# Fitting an antibody to a Pseudomonas SgcJ/EcaC family oxidoreductase

How does an antibody grip a surface rich in small, polar residues? Threonine, serine and glycine offer little to bury, and polar groups give up their water reluctantly unless another partner takes its place. That is the problem at this site on an SgcJ/EcaC family oxidoreductase from Pseudomonas. All structures and binding outcomes here are predictions from modelled complexes, not measurements.

Target sequence: MKGITLLALLALPFAAHATPQCPAKPDVASLFDRWNAALLTGEPAQVAATYGADAVLLPTLSNRVRMTHDERLDYFQHFLANKPSGRIVSRTSQAACDSALDAGIYEFTFATTGETVQARYSFNYRWDGQQWLIASHHSSLMPEAAH

Starting antibody Fv: VH: QVQLQQSDAELVKPGASVKISCKASGYSSIGIFMHWVKQKPEQGLEWIGYIIIEVGLTKYNEKFKGKATLTADKSSSTAYMQLNSLTSEDSAVYFCKMLSGKYWGQGTTLTVSS VL: DIVMTQSQKFMSTSLGNRVSVTCKASQNIGNKLAWFQQKPGQSPKTLIYSASSRQSGVPDRFTGSGSGTDFTLTINNVQSEDLAEYFCQQNDNGRYTFGGGTKLEIK

This is the structural model for those sequences.
């Protein structure tokens, strides 16, 4: 076997790895609106579909971290029972090539109860090659009493 | 089907404490706001507070701070309300409820009598 | 605190009639109002949430209306089983306050 042939084989694998260009930066407000619209459907599967396959959910109303599709589906099956809707109270956002951050305070209103809950949130989004999906979502209750 | 089962009626002396339980069955403990409500004859209904069973976070009506203490055992989906320093004014029926009153416990009658 | 006022403590009616129970909030609460029914010796039961939304299993002869400060529960075609006390409750400010109740008697 010629040494040129071995180097060409090694070079071909390296040359075959194309670097994709960055997608257009997302409008993070529209990504939140998509997730919030999914809540309004009342269908847990639609909410779970906004998360990537390996997404991590640290939910507002449960101590359990959700690491799988089924675990996230289970959380939203119960969370949607009181017909929640969200609104942004404050937002900070950042975007990079294939990731975006949306963080701040949002408020849920539960239509069946009239209860409201504010939480500090972060959404980390990842471009998967076709769409922006939630890679990590953290939501924590406000620790200080509201007056 | 969700059911809320409260502990039995209590007859107690002034100055004592009592702990009333409310067990939720047929429902996951995730996101349960368990509310407590006091009802005296002819005086209507008063909201005491709630506990989020999964995380132990409580919110009280200011009138009942120091009188009521809300706790929970998330493994059994059971909420508790302790009432301290009992007087005749604490004689009432106490309800637990969740999902804005879609599910109510049967009530626990507390009688404070010497 | 948001004060909920039910100005009539007692109402009397006959089978088949329409009756309206009113509730007034001391400030604008939007649609964040519920109606409860309590039959003698029983736990309260939710009839209406979000001012006008009927809870599952509640007959359609019960309707809720109003927003802001003035709210009404209407009972059409009153039945004998409607003998109860009716309470409004607000849930707008993270505190929950009840109206004083309206007792419905059926002649």
């Amino acid at each position: 076997m010629k040494g040129i042939t071995l180097l060409a084989l090694l070079a071909l694998p390296f040359a075959a790895h194309a670097t994709p260009q960055c997608p257009a930066k997302p409008d993070v407000a529209s990504l939140f609106d998509r997730w919030n619209a999914a809540l309004l459907t009342g269908e847990p599967a639609q909410v779970a579909a906004t998360y990537g396959a390996d997404a991590v959910l640290l939910p507002t109303l449960s101590n359990r971290v959700r690491m799988t599709h089924d675990e996230r589906l289970d959380y939203f099956q119960h969370f949607l029972a009181n017909k929640p809707s969200g609104r942004i109270v404050s937002r900070t956002s950042q975007a990079a090539c294939d990731s975006a951050l949306d963080a701040g305070i949002y408020e849920f209103t539960f239509a069946t109860t009239g209860e409201t809950v504010q939480a500090r949130y972060s959404f980390n989004y990842r471009w998967d090659g076709q769409q922006w999906l939630i890679a990590s979502h953290h939501s924590s209750l406000m620790p200080e009493a509201a007056h | 089907q969700v059911q809320l089962q409260q502990s039995d009626a209590e007859l107690v002396k002034p100055g004592a404490s009592v702990k009333i339980s409310c067990k939720a069955s047929g429902y996951s403990s995730i996101g349960i706001f368990m509310h407590w409500v006091k009802q005296k004859p002819e005086q209507g209904l008063e909201w005491i507070g709630y506990i989020i069973i999964e995380v132990g976070l409580t919110k009280y009506n200011e009138k009942f701070k120091g009188k009521a203490t809300l706790t929970a055992d998330k493994s059994s989906s059971t909420a508790y309300m302790q009432l301290n320093s009992l007087t005749s004014e604490d004689s009432a029926v106490y309800f637990c409820k969740m999902l804005s009153g879609k599910y109510w416990g049967q009530g626990t009658t507390l009688t404070v009598s010497s | 605190d948001i004060v909920m006022t039910q100005s009539q403590k007692f109402m009397s009616t006959s089978l088949g009639n329409r009756v309206s129970v009113t509730c007034k909030a001391s400030q604008n609460i939007g649609n964040k109002l519920a109606w409860f029914q309590q039959k003698p010796g029983q736990s309260p039961k939710t009839l209406i949430y979000s001012a006008s939304s009927r809870q599952s299993g509640v007959p359609d002869r019960f309707t809720g209306s109003g927003s802001g400060t003035d709210f009404t529960l209407t009972i059409n075609n009153v039945q004998s089983e409607d003998l109860a006390e009716y309470f409004c409750q607000q849930n707008d400010n993270g505190r929950y306050t009840f109206g004083g109740g309206t007792k419905l008697e059926i002649k």

HC and LC mark the antibody's heavy and light chains, each numbered sequentially. Every round alters the template, the best design so far. We begin with a design that has no reliable modelled pose.

## Round 1: HC Leu57Tyr

Does HC Leu57Tyr cost us anything in binding to the target?

Prediction: No, it gains binding.

A pose now emerges, with HC Tyr57 in CDR-H2 resting against target Leu141 and hydrogen bonding to the backbone of target Met142. Tyrosine pairs a nonpolar ring with a hydroxyl, which plausibly suits a greasy side chain beside exposed backbone. This becomes the template.

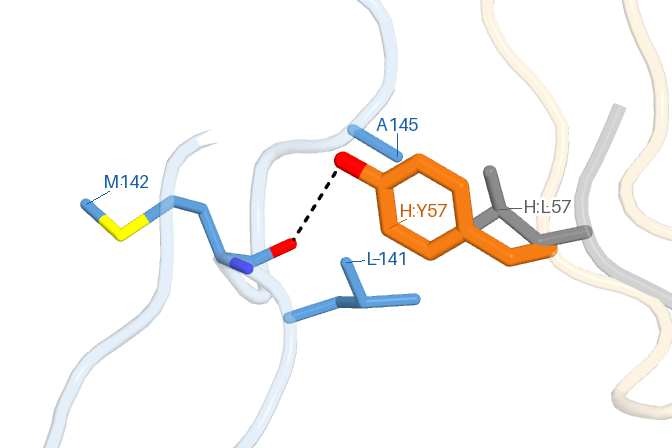
HC Leu57Tyr near target Leu141, Met142 and Ala145, with the old side chain gray, the new one orange and target residues blue. Throughout, dashed lines are the polar contacts of just the one model drawn; the description keeps to bonds found in a majority of the models.

## Round 2: HC Ser28Leu/HC Val55Gln/LC Lys32Gln

Does the antibody bind better with HC Ser28Leu/HC Val55Gln/LC Lys32Gln?

Prediction: No, far worse.

In the template, HC Ser28 lies against target His78, HC Val55 meets target Ser62 and Asn63, and LC Lys32 grazes target Thr116. With all three replaced, the model finds no dependable pose. We cannot tell which change is responsible, and we keep none.

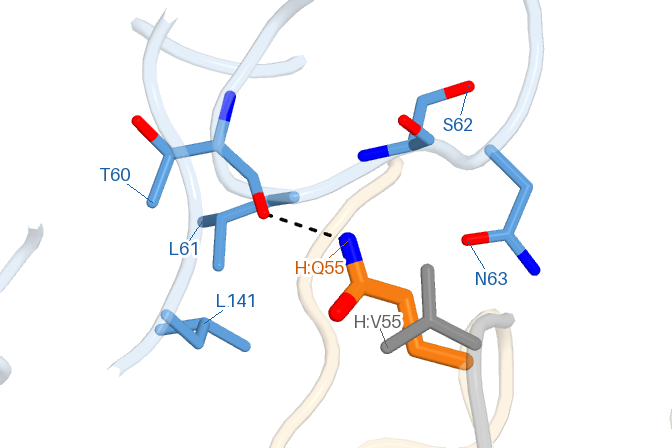
HC Val55Gln with target Thr60, Leu61, Ser62, Asn63 and Leu141.

## Round 3: LC Lys32Arg

What's the verdict on LC Lys32Arg?

Prediction: Neutral. Binding is essentially unchanged.

Either side chain at this CDR-L1 position only brushes target Thr116. Both are long and positively charged, so the swap probably offers the target little that is new. The template stands.

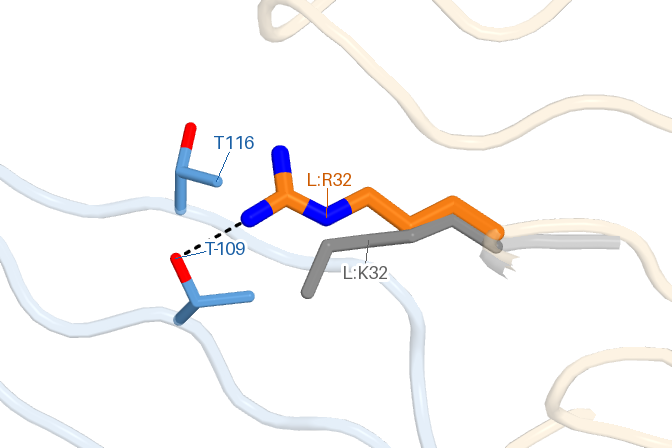
LC Lys32Arg near target Thr109 and Thr116, with the old binder laid onto the new pose.

## Round 4: LC Ser50Gln

Do we give up any binding with LC Ser50Gln?

Prediction: No cost; binding holds.

In CDR-L2, serine just reaches target Ala111, while the longer glutamine settles against it. Alanine has only a methyl group to offer, which may be why closer contact brings no clear gain. Serine stays.

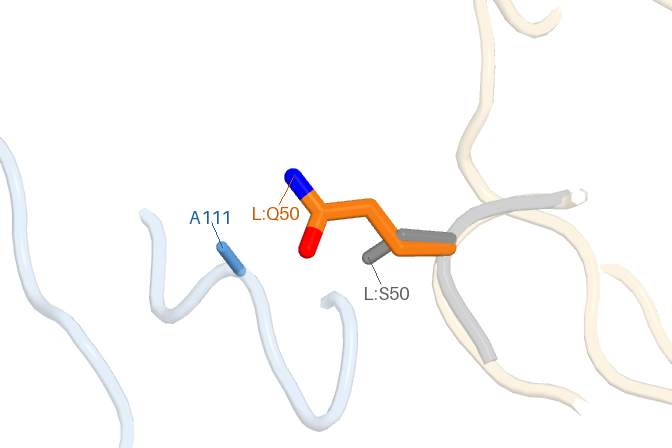
LC Ser50Gln beside target Ala111, with the old binder overlaid on the new pose.

## Round 5: HC Tyr27Asn

Is binding better with HC Tyr27Asn?

Prediction: No, about the same.

The CDR-H1 tyrosine skims target Asn82, and asparagine makes no lasting contact. Elsewhere, HC Ser100 comes to rest on target Thr112. The ring seems to contribute little, but removing it earns nothing, so the template is unchanged.

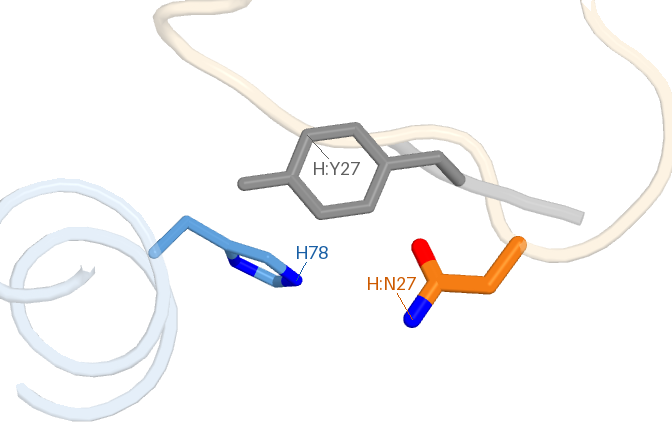
HC Tyr27Asn and target His78, with the old binder laid onto the new pose.

## Round 6: HC Leu99Ile

How should we judge HC Leu99Ile?

Prediction: Neutral, with binding much as before.

Leucine in CDR-H3 sits against target Thr113. Isoleucine, which branches closer to the backbone, only grazes target Thr113 and Asn82. Since the looser fit is tolerated, leucine's exact shape is probably unimportant. We leave the template alone.

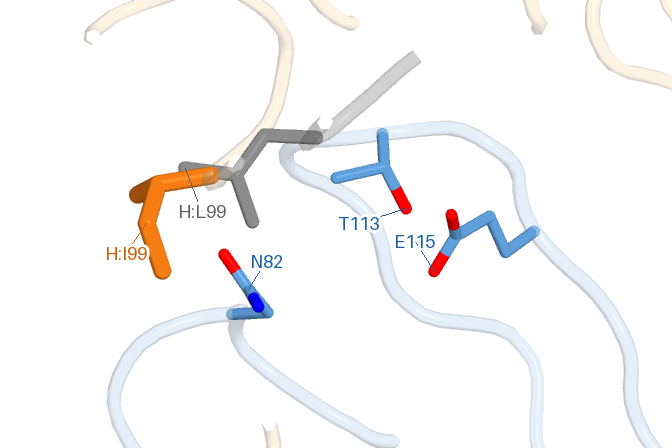
HC Leu99Ile with target Asn82, Thr113 and Glu115.

## Round 7: HC Tyr27Ser

Does HC Tyr27Ser cost us any binding?

Prediction: No, binding holds.

Serine gives up the faint contact with target Asn82 and forms no steady replacement. Two smaller polar residues have now matched tyrosine here, suggesting that this position bears little load. We retain tyrosine.

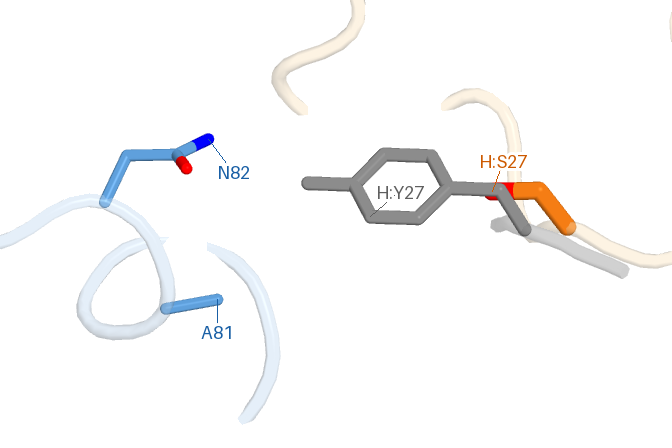
HC Tyr27Ser near target Ala81 and Asn82.

## Round 8: HC Ser28Asn/HC Leu99Ser/HC Ser100Ala

Does the antibody bind better with HC Ser28Asn/HC Leu99Ser/HC Ser100Ala?

Prediction: Yes, better.

HC Asn28 touches target His78 more lightly than serine did, and HC Ser99 keeps leucine's contact with target Thr113. HC Ser100 lay against target Thr113 and hydrogen bonded to its backbone; alanine merely brushes it and target Asn82. Meanwhile, LC Tyr96 gains contact with target Glu115.

Why would mostly lighter contacts help? Smaller CDR-H3 side chains may let the antibody seat differently, but the contacts do not settle this, and no single change can take credit. All three enter the template.

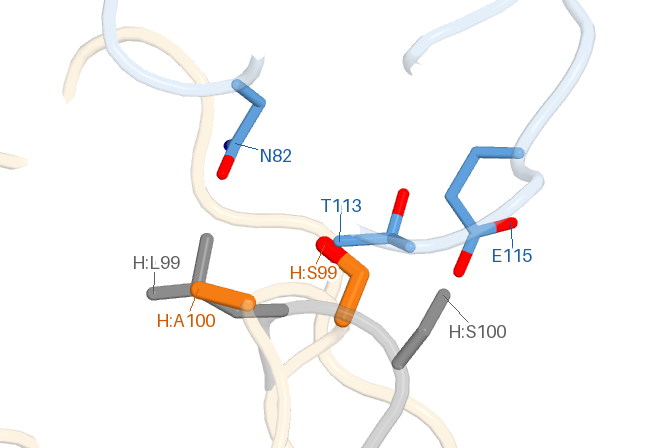
HC Leu99Ser/HC Ser100Ala near target Asn82, Thr113 and Glu115, with the old binder overlaid on the new pose.

## Round 9: HC Val55Ile

What's the verdict on HC Val55Ile?

Prediction: Neutral. Binding hardly moves.

Both residues nestle against target Leu61, Ser62 and Asn63. Isoleucine keeps valine's branched, nonpolar character, and its extra carbon finds no new partner. Valine remains.

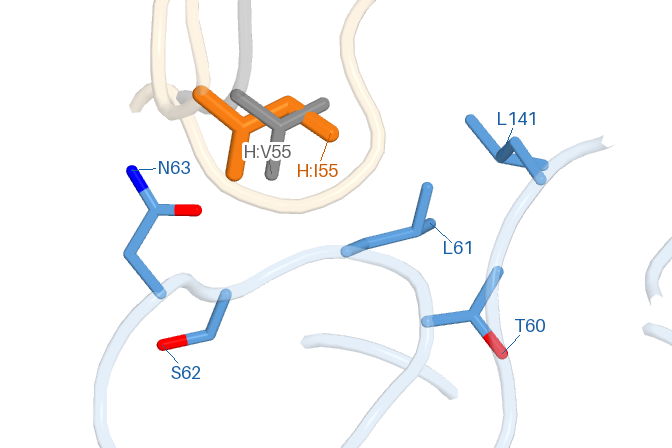
HC Val55Ile with target Thr60, Leu61, Ser62, Asn63 and Leu141.

## Round 10: HC Val55Arg/HC Ser99Arg/LC Tyr49Phe

Is there a price for HC Val55Arg/HC Ser99Arg/LC Tyr49Phe?

Prediction: Yes, some binding is lost.

HC Arg55 keeps valine's partners, reaches target Leu141, and hydrogen bonds to target Asn63 and the Thr60 backbone. HC Arg99 stays on target Thr113 and adds a hydrogen bond to target Asn82. Framework residue LC Phe49 meets target Ala111 and Thr112 as tyrosine did, and HC Ala100 settles onto target Thr113.

So why doesn't more contact help? Confining flexible, charged arginines among uncharged partners may cost more than the bonds repay, though no change is tested alone. We discard the set.

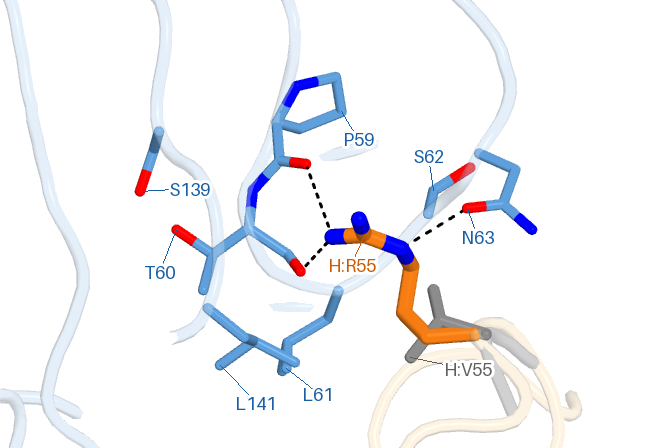
HC Val55Arg among target Pro59, Thr60, Leu61, Ser62, Asn63, Ser139 and Leu141.

## Round 11: HC Phe33Pro

Does HC Phe33Pro make the antibody bind better?

Prediction: No, much worse.

The CDR-H1 phenylalanine lies across target Glu115 and Val117. With proline, no trustworthy pose remains. Proline removes the broad aromatic face and also constrains the backbone, and either effect could explain the loss. Phenylalanine stays.

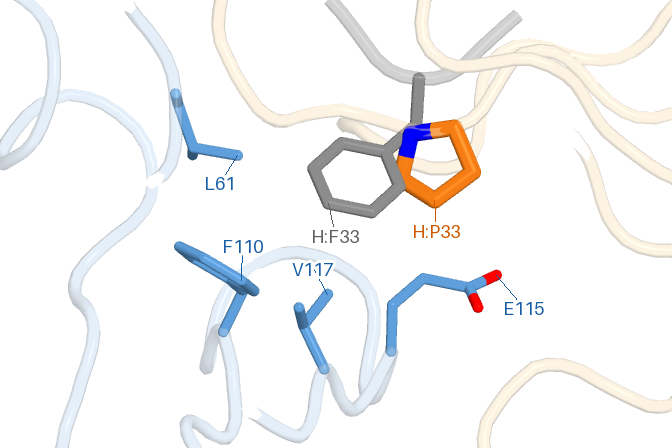
HC Phe33Pro with target Leu61, Phe110, Glu115 and Val117.

## Round 12: HC Gly101Trp

How does HC Gly101Trp fare?

Prediction: Favourably; binding improves.

Glycine makes no steady contact, whereas tryptophan covers target Thr113 and Gly114. Its CDR-H3 neighbour HC Ala100 now meets target Gly114, and its backbone hydrogen bonds to target Glu115 and the Thr113 backbone. LC Tyr49 loses contact with target Ala111.

A target glycine leaves room for a flat ring to approach the main chain. Replacing the antibody's own flexible glycine may also steady CDR-H3 for hydrogen bonding. Tryptophan joins the template.

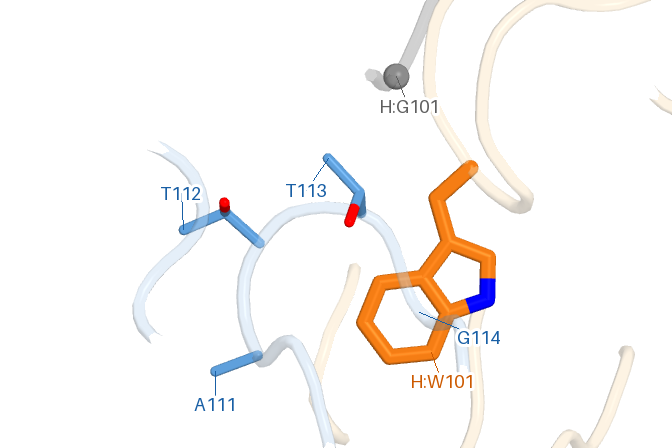
HC Gly101Trp near target Ala111, Thr112, Thr113 and Gly114, with the old binder laid onto the new pose.

## Round 13: LC Lys32Arg/LC Leu33Val/LC Asn93Gly

Does LC Lys32Arg/LC Leu33Val/LC Asn93Gly cost us anything?

Prediction: No cost; binding is maintained.

In this template, LC Lys32 touches and hydrogen bonds to target Thr109; arginine only skims target Thr109 and Thr116. LC position 33 makes no steady contact either way, and LC Gly93 brushes target Thr116 where asparagine had no regular partner. The lysine's bond appears dispensable, although its companions could mask a loss. We adopt nothing.

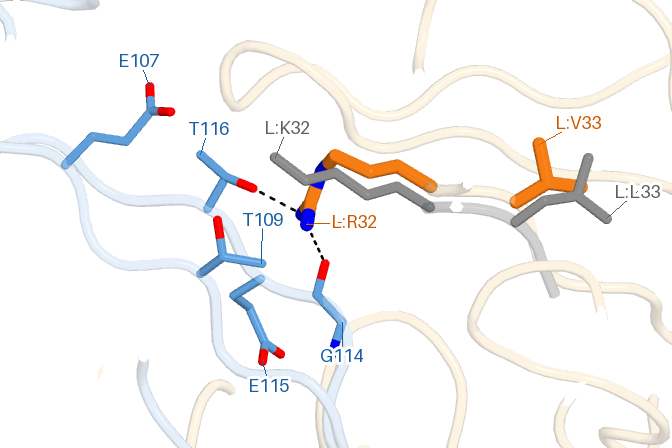
LC Lys32Arg/LC Leu33Val with target Glu107, Thr109, Gly114, Glu115 and Thr116.

## Round 14: HC Tyr57Pro/HC Thr58Asn/LC Gly94Ser

Do we bind better with HC Tyr57Pro/HC Thr58Asn/LC Gly94Ser?

Prediction: No, far worse.

HC Pro57 still meets target Leu141 but loses tyrosine's packing and backbone hydrogen bond with target Met142. HC position 58 and LC position 94 drop their faint contacts with target Glu144 and Thr116, respectively. LC Lys32 also loses its bond to target Thr109. In exchange, the HC Glu54 backbone bonds to target Asn63, and HC Trp101 reaches target Thr112.

Round 1 makes the missing tyrosine our leading suspect, but this combination cannot prove it. The template stands.

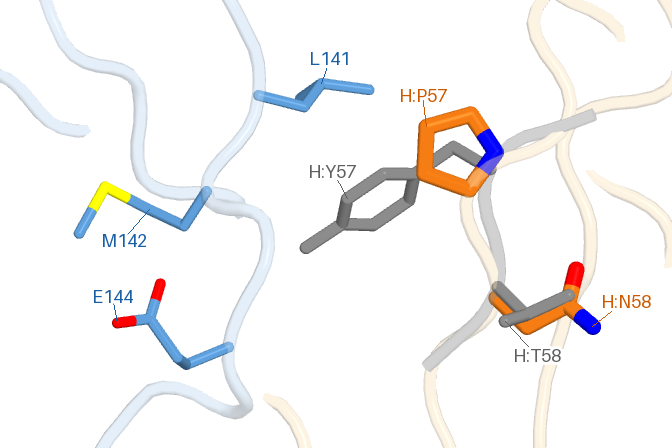
HC Tyr57Pro/HC Thr58Asn near target Leu141, Met142 and Glu144.

## Round 15: LC Tyr96Leu

What's the verdict on LC Tyr96Leu?

Prediction: Neutral, with similar binding.

The CDR-L3 tyrosine grazes target Gly114, Glu115 and Thr116, while leucine has no steady partner. LC Lys32 lets go of target Thr109 and LC Asn91 loses its packing on target Gly114, but HC His35 gains contact with target Glu115. These shifts may offset one another, or each may matter little. Tyrosine remains.

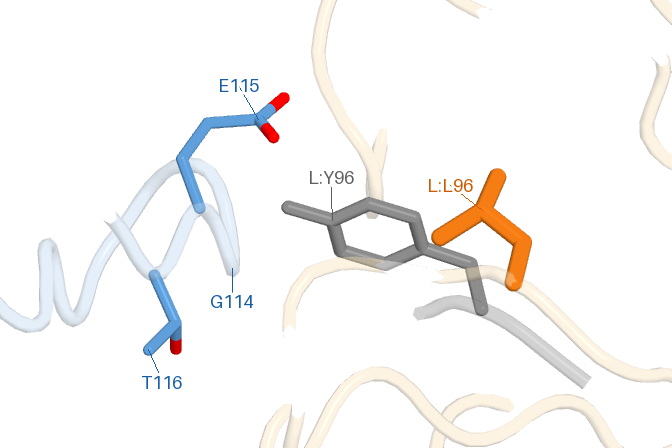
LC Tyr96Leu with target Gly114, Glu115 and Thr116.

## Round 16: LC Ser53Thr

Do we sacrifice binding with LC Ser53Thr?

Prediction: No, binding holds.

Neither residue at this CDR-L2 position makes steady contact, so the added methyl presumably has little to act on. LC Lys32 stops packing on target Thr109, again without evident penalty. We keep serine.

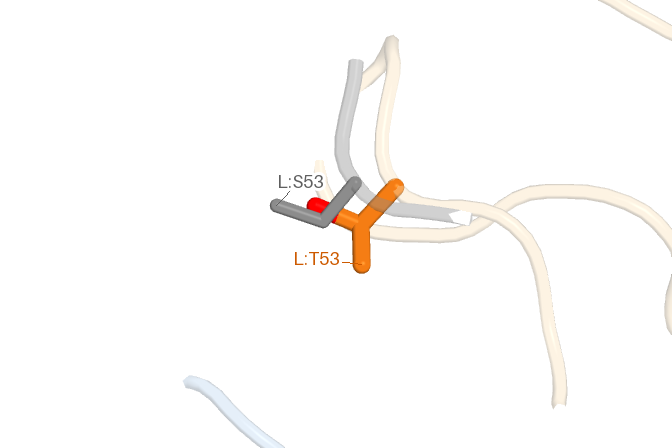
LC Ser53Thr, with no target residue close enough to draw.

## What does this target want from a binder?

The best design comes from round 12 and carries HC Ser28Asn/HC Leu57Tyr/HC Leu99Ser/HC Ser100Ala/HC Gly101Trp. It has a confident modelled interface and is predicted to bind far better than the start.

Final sequence: VH: QVQLQQSDAELVKPGASVKISCKASGYNSIGIFMHWVKQKPEQGLEWIGYIIIEVGYTKYNEKFKGKATLTADKSSSTAYMQLNSLTSEDSAVYFCKMSAWKYWGQGTTLTVSS VL: DIVMTQSQKFMSTSLGNRVSVTCKASQNIGNKLAWFQQKPGQSPKTLIYSASSRQSGVPDRFTGSGSGTDFTLTINNVQSEDLAEYFCQQNDNGRYTFGGGTKLEIK

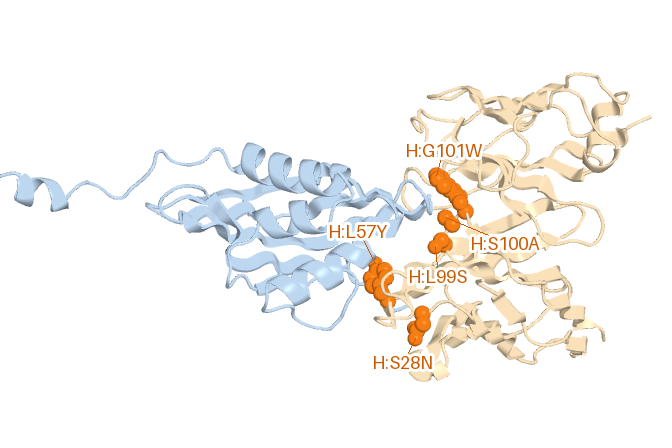
The final complex, with the target pale blue, the binder pale orange and side chains that differ from the start as orange spheres.

Above all, the predictions favour three heavy-chain aromatics: HC Tyr57 at target Leu141 and Met142, HC Phe33 against target Phe110, Glu115 and Val117, and HC Trp101 over target Thr113 and Gly114. Small HC Ser99 and Ala100 fit beside the tryptophan, though their benefit appears only in combination. At HC position 55, a branched nonpolar residue, valine or isoleucine, suits target Leu61 through Asn63.

Around this core, HC Ile30 rests on target His78, HC His35 hydrogen bonds to target Glu115, and HC Lys65 forms a salt bridge with target Glu144; none is tested directly. The light chain lines target Thr109 through Thr116 with LC Lys32, Tyr49, Ser50 and Asn91. HC position 27 and LC positions 32, 50, 53 and 96 tolerate the substitutions tried singly.

The predictions argue against proline at HC position 33. Less certainly, because the changes come in groups, they disfavour proline at HC position 57, long polar or charged residues at HC position 55, and arginine at HC position 99. They favour rings that cover the target's surface and hydrogen bonds to its exposed backbone, while extra contact alone is no assurance of a gain.